# Substitutions at a nanobody interface with an archaeal NADPH-dependent oxidoreductase

The starting design was a 120-residue nanobody (VHH), modelled against a surface of helices and loops on an archaeal NADPH-dependent oxidoreductase. All structures and binding effects described here were computed, and none was measured experimentally.

Target sequence: MGKVAIWAASTGKNMELAEKFADELKLQGHEADIVDLCGLEFPLFSPKLAATIMPLDGMADLMLRLSSADAWVVCAPEYNGLNPPSLANTVAWLSKEGDDFRALFNEKPVGLATASGGGGEYVITAMRMQFAYLGCTVVGRVVISKSWKEANPESITAVVDSLNKLIS

Starting design: QVQLVESGGGLVQAGGSLRLSCAASGFTVSKYFNAWYRQAPGKQRELVAAILPSGSTSYADFVKGRFTISRGNAKNTVYLQMNSLSVEDTAVYYCATIPIRSGRRSLFYWGQGTQVTVSS

The predicted pose of the binder on its target:
């Protein structure tokens, strides 16, 4: 029994993928918390803006939800071969909280998923690199759902099974 | 070592106000995520308010603008100003620190709690 936060980095297919992960997590006895990154409404990050407008409304709630979770799943579209602005912007703002930007990320178990129109492999690679760089424990299994081929439910289960081994 | 000591609870009439204090030692409150939780008899512990090092705050929906979390850095203390109290606010209130660090959710440090009782 644990708590898993699911980052939904778009409102369409990746929100649907996040809901499938939430269903599997609940079936396995976990709490699931879908965090809608598009709904956060954080402004576009820049160092100058951060210096003048912090603290942000909504950041404390986000930090509580992410830090109190035992693991994360990130569901993000592939935009132009990379991760979407919603994800990049959220990570940028999270990194400005406190004196140690890695504090939220170090040793956090993370599963990666994408619902993408075609490839998906590039965004998975980019996310793996970024979250590993930040100090997360990124599970090896991934879910790639394409516009012509939805994700196999067994792949979702495999990612959740991998997270379970790290949560305990 | 980290210690959190709450004070300021007590009996108050509905519509009244209380100010809770959480004196901290072993860490600097302005550098950590700090929160107030409450637990009513027969209920699970629930978040009331939180404050980040940046000063960003979050409140539970039931607060409805009545409570304010703050901190006094000179006294290394976290506060909860509670106004317009109702009987539903009767609970033990806990101060907590939630370090923003690696992977395990159970890194909460808790105080002993202070009883707030609101009479009608």
């Amino acid at each position: 029994m644990g708590k898993v936060a699911i980052w939904a980095a778009s409102t369409g297919k990746n929100m649907e993928l996040a809901e499938k992960f939430a269903d599997e997590l609940k079936l396995q006895g976990h709490e699931a918390d879908i965090v809608d990154l598009c709904g956060l409404e954080f402004p576009l990050f820049s160092p100058k803006l951060a210096a003048t407008i912090m603290p942000l409304d909504g950041m404390a709630d986000l930090m509580l939800r992410l830090s109190s979770a035992d693991a994360w799943v990130v569901c993000a579209p592939e935009y132009n071969g990379l991760n979407p602005p919603s994800l990049a912007n959220t990570v940028a703002w999270l990194s400005k909280e406190g004196d140690d930007f890695r504090a939220l990320f170090n040793e956090k178990p993370v599963g990666l998923a994408t619902a993408s129109g075609g490839g998906g492999e590039y965004v998975i690679t980019a996310m793996r690199m970024q979250f590993a760089y930040l100090g997360c424990t990124v599970v090896g299994r991934v879910v790639i759902s394409k516009s012509w081929k939805e994700a196999n439910p067994e792949s979702i289960t495999a990612v959740v099974d991998s997270l379970n081994k790290l949560i305990s | 070592q980290v210690q959190l000591v709450e004070s300021g609870g007590g009996l108050v009439q509905a519509g009244g106000s209380l100010r809770l204090s959480c004196a901290a030692s072993g860490f600097t409150v302005s550098k950590y995520f700090n929160a107030w939780y409450r637990q009513a008899p027969g209920k699970q512990r629930e978040l009331v308010a939180a404050i980040l090092p940046s000063g960003s705050t979050s409140y539970a929906d039931f607060v409805k603008g009545r409570f304010t979390i703050s901190r006094g850095n000179a006294k290394n203390t976290v506060y909860l100003q509670m106004n317009s109290l109702s009987v539903e606010d009767t609970a033990v209130y806990y101060c907590a620190t939630i370090p923003i660090r690696s992977g395990r959710r159970s890194l909460f440090y808790w105080g002993q709690g202070t009883q707030v009782t609101v009479s009608s």

Residues are numbered sequentially along each chain, without an antibody numbering scheme.

In the binder's CDR2, Leu52 lay against target Met59, Ala60, Met63 and Glu97, and Pro53 against target Gly98. Binder Ser54 hydrogen-bonded to target Glu97, Ser56 bonded to the backbone of target Leu56 and Ala60, and Ser58 rested on target Ala60 and Asp61. Binder Phe33 in CDR1 and Leu47 in the framework both met target Leu64.

In CDR3, Ile100 contacted target Met63, Ala103 and Leu104. The backbone of binder residues 101 to 103 paired with that of target Ala103 and Asn106. Salt bridges joined binder Lys31 to target Asp99 and binder Arg105 to target Asp70.

## CDR2 beside target Leu56 and Ala60

The substitution p.Thr57Tyr left predicted binding about the same. Binder Thr57 had only grazed target Ala60, whereas tyrosine lay against target Pro55 and Asp57 and made backbone hydrogen bonds with target Leu56 and Gly58. However, binder Ser54 lost its contact with target Pro55, and Ser56 its bond to target Ala60. Gains and losses may have cancelled, and the starting design remained the parent sequence.

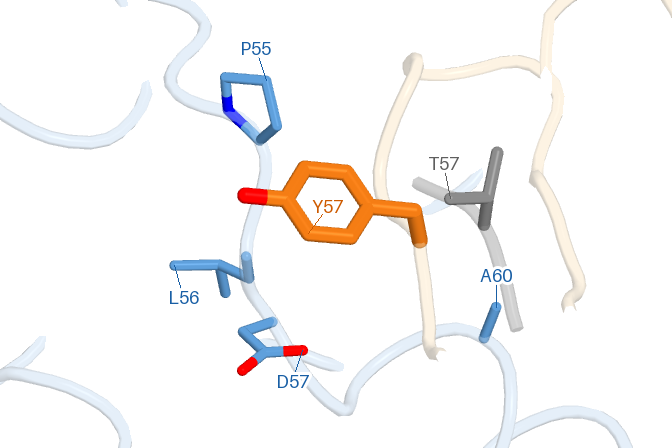
The p.Thr57Tyr site, with the old side chain in gray, the new one in orange, and target Pro55, Leu56, Asp57 and Ala60 in blue. The close-ups each come from a single predicted structure, whose polar contacts are dashed; the description keeps to bonds found in a majority of the models.

With p.Thr57Leu, the variant again performed on a par with the parent sequence in silico. Leucine, like threonine, only brushed target Ala60, so its larger hydrophobic surface apparently found little to cover. Threonine was retained.

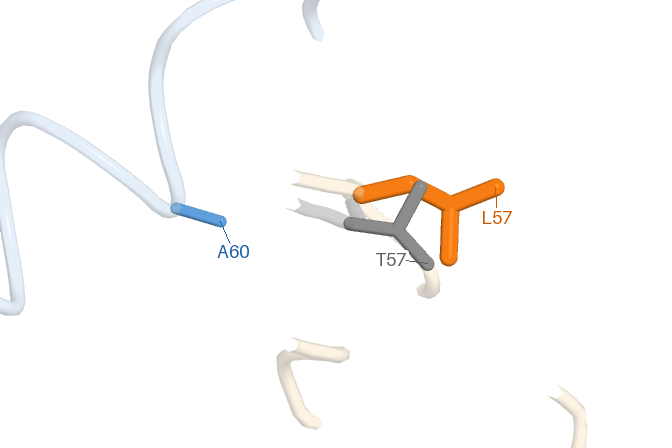
The p.Thr57Leu site beside target Ala60.

Predicted binding was weaker with p.Ser56Val. Binder Ser56 had hydrogen-bonded to the backbone of target Leu56 and Ala60, where a loop leads into a helix. Valine is branched and has no hydroxyl, which could make it a poor partner for backbone polar groups. The variant could not be placed reliably on the target, so its contacts were unknown, and it was set aside.

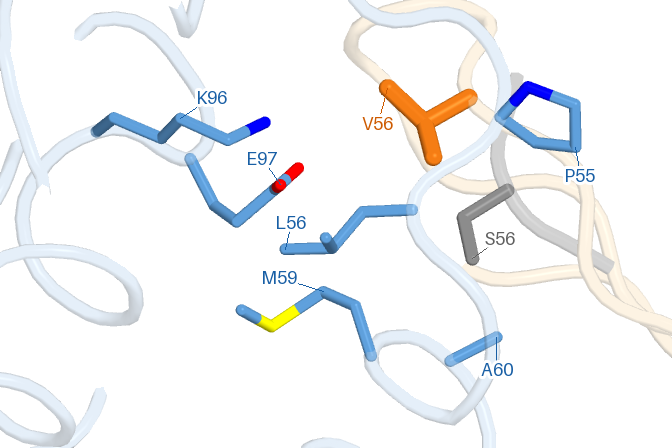
The p.Ser56Val site among target residues including Leu56, Met59, Ala60 and Glu97.

## CDR3 and CDR2 around target Ala103, Gly98 and Leu56

The variant p.Arg101Ile outperformed the parent sequence in silico and replaced it. Binder Arg101 had rested on target Ala103 and shared a backbone hydrogen bond with it, while isoleucine hardly reached that residue. Further along CDR3, Gly103 gained backbone hydrogen bonds to target Ala103 and Lys108, and Arg104 gained one to target Asn106. Isoleucine tends to favor an extended backbone, so the benefit may have come from how it positioned the neighboring residues.

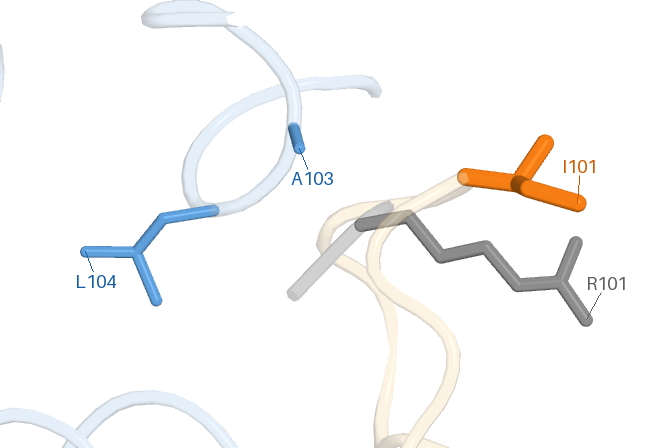
The p.Arg101Ile site with target Ala103 and Leu104.

In CDR2, p.Pro53Asn was predicted to weaken binding and was not kept. Proline had sat against target Gly98, but asparagine made only glancing contact with target Glu97, Gly98 and Asp99. Binder Ser56 also lost its bonds to the target backbone, although binder Ile98 gained contact with target Leu64. The rigid proline ring probably helped hold CDR2 in the shape that presented Ser56.

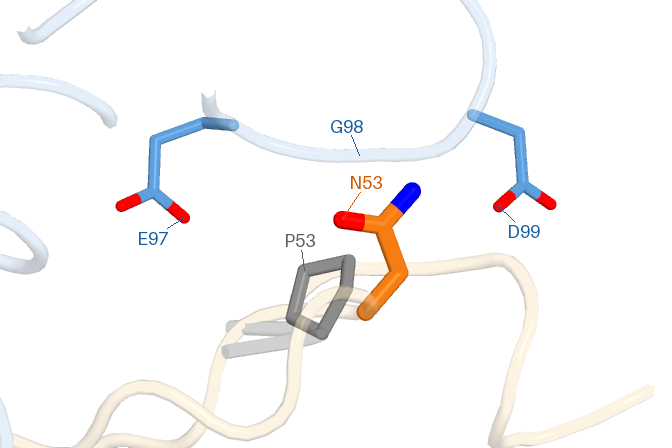
The p.Pro53Asn site facing target Glu97, Gly98 and Asp99.

By the model, p.Ser56Met made the nanobody far less likely to bind. No dependable arrangement of the complex emerged, so new contacts could not be assigned. As with valine, a plausible cause was that a larger, nonpolar side chain could not replace the serine's bonds to target Leu56 and Ala60. Serine stayed.

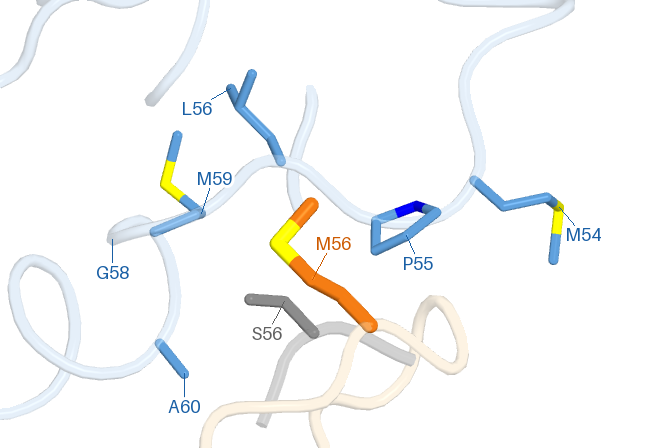
The p.Ser56Met site near target Met54, Pro55, Leu56, Met59 and Ala60.

## CDR3 and CDR1 away from the contact surface

Predicted binding was much stronger with p.Pro99Lys, which was carried forward. Neither proline nor lysine at this CDR3 position kept a stable contact with the target. Elsewhere, binder Ile100 gained contact with target Ser67, and Ser102 with target Asn106. Binder Leu47 left target Leu64, while Arg104 and Ser106 lost hydrogen bonds to target Asn106 and Ser67, respectively. Removing proline's backbone constraint may have let CDR3 settle differently, but these mixed changes did not explain the size of the gain.

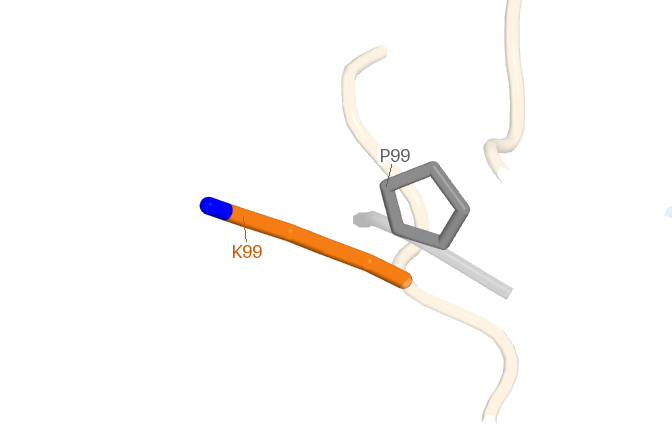
The p.Pro99Lys site, with no target residue near enough to draw.

The CDR1 substitution p.Val29Phe made no appreciable difference to predicted binding. Neither side chain engaged the target consistently, so the aromatic ring added nothing to the interface. Binder Pro53 lost its contact with target Gly98 at no evident cost, and the parent sequence kept valine.

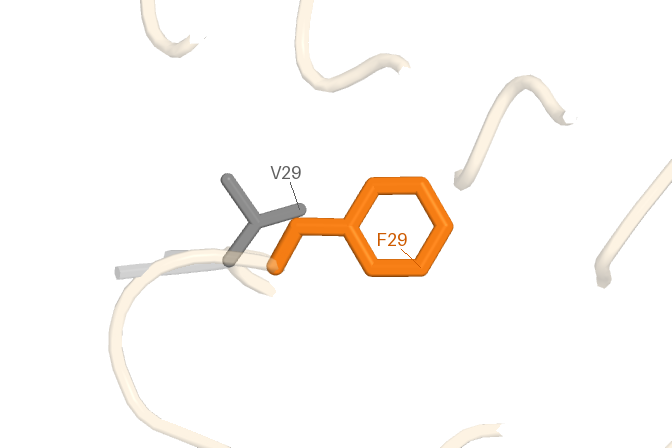
The p.Val29Phe site, with no target residue within drawing range.

## CDR1 and CDR2 from target Leu64 to Pro55

The substitution p.Phe33Ile was predicted to strengthen binding and joined the parent sequence. In the preceding parent, binder Phe33 had lain against Met63 and Leu64 on the target helix, whereas isoleucine only skimmed Leu64. Reduced contact did not itself account for the result. One possibility was that a smaller hydrophobic side chain let the surrounding surfaces meet with less strain.

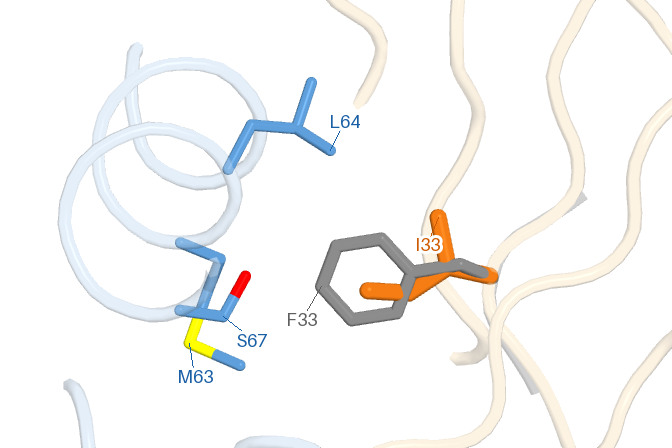
The p.Phe33Ile site opposite target Met63, Leu64 and Ser67.

The variant p.Ser58Val was about as likely to bind as the parent sequence, by the model, and was not adopted. Valine covered target Ala60 and Asp61 as serine had, and binder Ile33 made fuller contact with target Leu64. This suggested that the hydroxyl at binder position 58 was dispensable, unlike that at position 56.

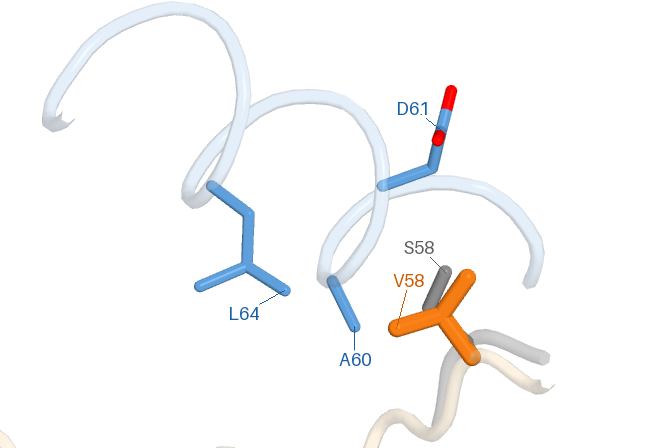
The p.Ser58Val site with target Ala60, Asp61 and Leu64.

With p.Gly55His, the nanobody underperformed severely in silico. Histidine, like glycine, made only marginal contact with target Pro55. Binder Ser56 gained contact with target Met59 but lost its bond to the backbone of target Ala60. Glycine can adopt backbone angles that are costly for other residues, so replacing it may have strained the CDR2 turn. It was retained.

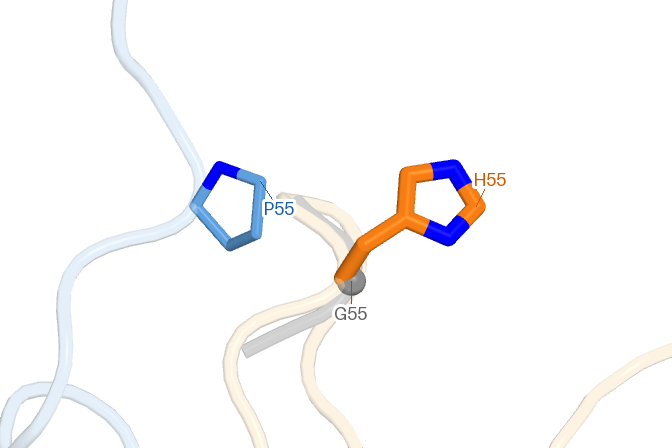
The p.Gly55His site beside target Pro55.

## CDR3 along the target loop from Asn106 to Lys108

The substitution p.Gly103Ser was predicted to weaken binding greatly and was dropped. The backbone of binder Gly103 had hydrogen-bonded to target Ala103, Asn106 and Lys108. Serine kept the bonds to Asn106 and Lys108 and pressed against target Glu107 and Lys108, but the Ala103 bond disappeared. Binder Arg104 also shifted from target Glu107 to Asp70. Even a small side chain appeared to disturb the close approach of the two backbones.

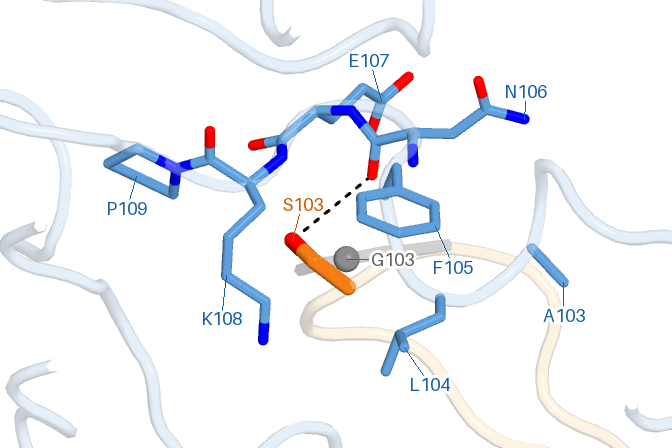
The p.Gly103Ser site along target residues Ala103 to Pro109.

Predicted binding was essentially unchanged by p.Ser102Asp. Aspartate rested on target Asn106 just as serine had, suggesting that the position could take another short polar side chain, even a charged one. The parent sequence stayed as it was.

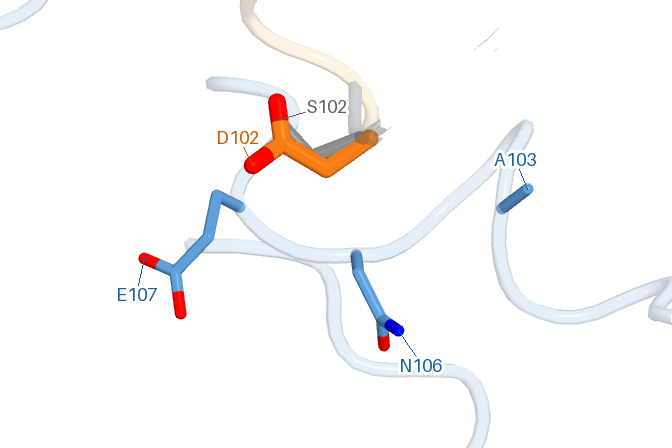
The p.Ser102Asp site with target Ala103, Asn106 and Glu107.

The variant p.Gly103Ala was much less likely to bind, by the model. The new alanine kept the backbone bond to target Asn106 and leaned on target Lys108, but lacked glycine's hydrogen bonds to target Ala103 and Lys108. As with serine, binder Arg104 lost contact with target Glu107. Together, the two variants implied that even a methyl group was too much here, and glycine was kept.

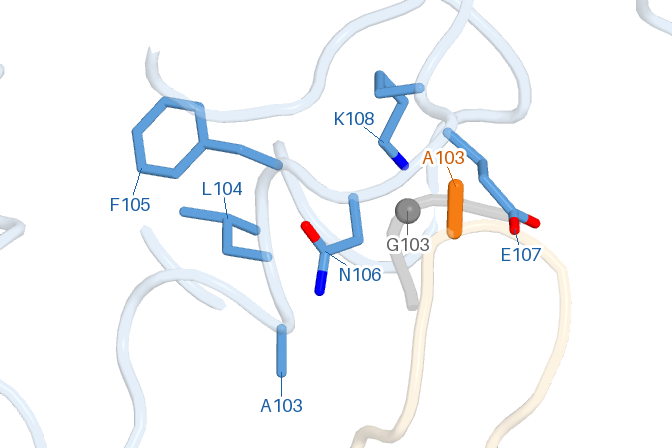
The p.Gly103Ala site along target residues Ala103 to Lys108.

For p.Ser102Met, predicted binding was far weaker, and serine was retained. Methionine gave up the contact with target Asn106 and lay against target Glu107 instead. A long, nonpolar side chain was probably a poor match for this polar, charged loop.

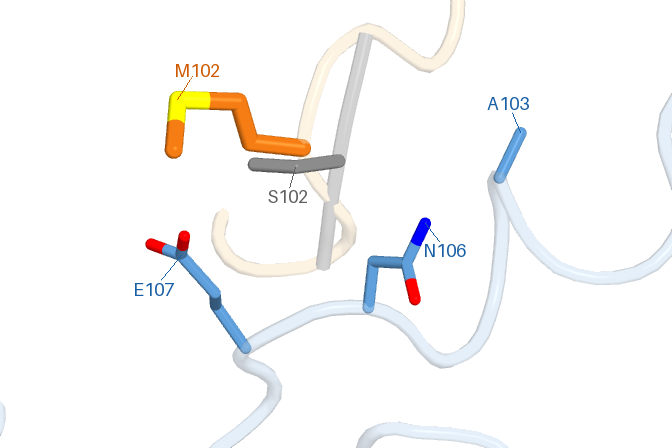
The p.Ser102Met site near target Ala103, Asn106 and Glu107.

## CDR2 and CDR3 across the target's loops and helices

The variant p.Ser56Phe underperformed the parent sequence in silico and was not carried forward. The ring spread over target Met54, Pro55, Leu56 and Met59, but serine's bonds to the backbone of target Leu56 and Ala60 were gone. The added hydrophobic contact apparently did not repay that loss, consistent with the valine and methionine variants.

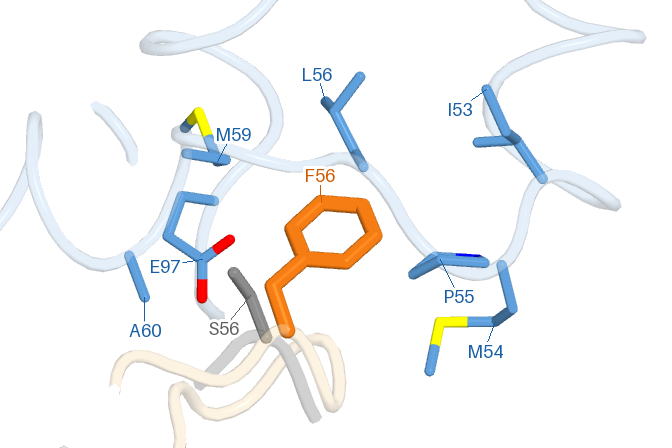
The p.Ser56Phe site among target Met54, Pro55, Leu56, Met59 and Ala60.

In CDR3, p.Ser102Phe was predicted to weaken binding sharply and was set aside. Phenylalanine preserved the contact with target Asn106 and extended to target Glu107, so touching Asn106 was evidently insufficient. Because aspartate had been tolerated and methionine had not, nonpolar bulk beside Glu107 was the likelier problem.

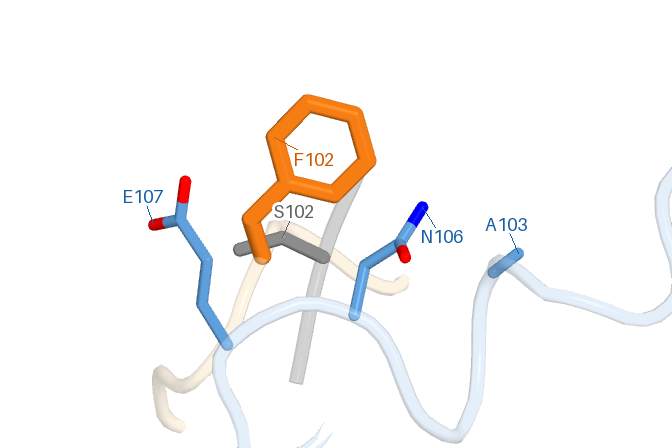
The p.Ser102Phe site facing target Ala103, Asn106 and Glu107.

The substitution p.Ile100Leu roughly matched the parent sequence in silico. Isoleucine had contacted target Ser67 and Ala103, while leucine held only Ser67. The two isomers seemed to fill the site comparably despite their different branching, and isoleucine remained.

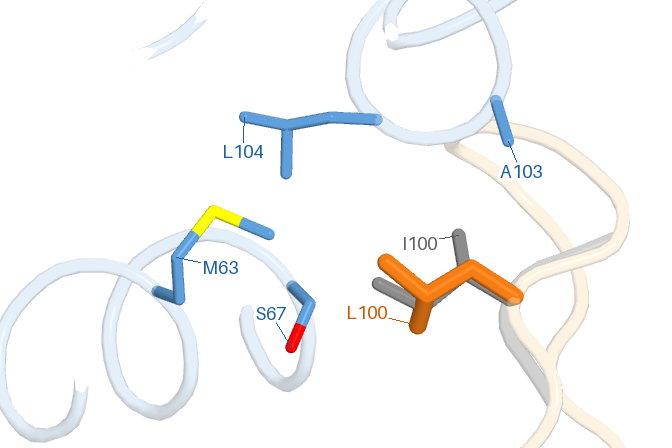
The p.Ile100Leu site with target Met63, Ser67, Ala103 and Leu104.

## The interface as a whole

The best design carried p.Phe33Ile/p.Pro99Lys/p.Arg101Ile. Its predicted binding was much stronger than that of the starting design, and its interface was modelled with confidence.

Final design: QVQLVESGGGLVQAGGSLRLSCAASGFTVSKYINAWYRQAPGKQRELVAAILPSGSTSYADFVKGRFTISRGNAKNTVYLQMNSLSVEDTAVYYCATIKIISGRRSLFYWGQGTQVTVSS

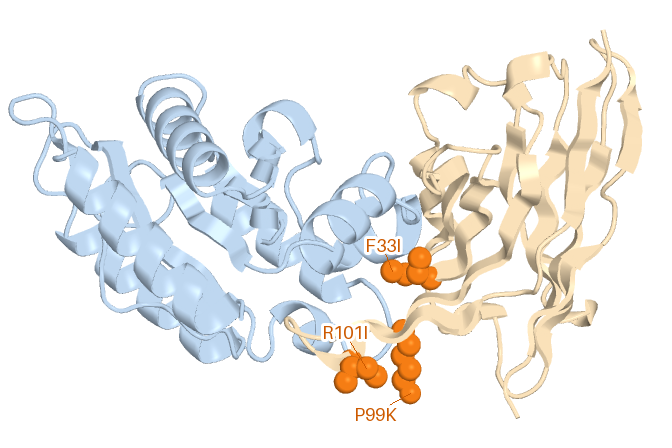
The whole final complex, with the target in pale blue, the binder in pale orange and the side chains that differ from the start as orange spheres.

The predictions favored a binder that covered the target helix with nonpolar side chains and hydrogen-bonded to the flanking loops. In CDR2, Ala50 met target Leu64, Leu52 covered target Met59, Ala60 and Met63, Ser54 bonded to target Glu97, and Ser56 bonded to the backbone of target Leu56 and Ala60. In CDR3, Ile100 sat against target Ser67 and Ala103, and Gly103 bonded to target Ala103, Asn106 and Lys108. Binder Arg104 lay on target Glu107 and bonded to the backbone of target Leu166.

On the binder, the model preferred proline at 53, glycine at 55 and 103, serine at 56, and a short polar residue at 102. It also favored isoleucine at 33 and 101 and lysine at 99, probably through indirect effects on fit, since these side chains made little or no target contact. Positions 29, 57, 58 and 100 tolerated the replacements tried. The changes to avoid, by these predictions, were disturbing the CDR2 turn, adding a side chain at 103, and placing nonpolar bulk at 56 or 102, even where this created new contacts.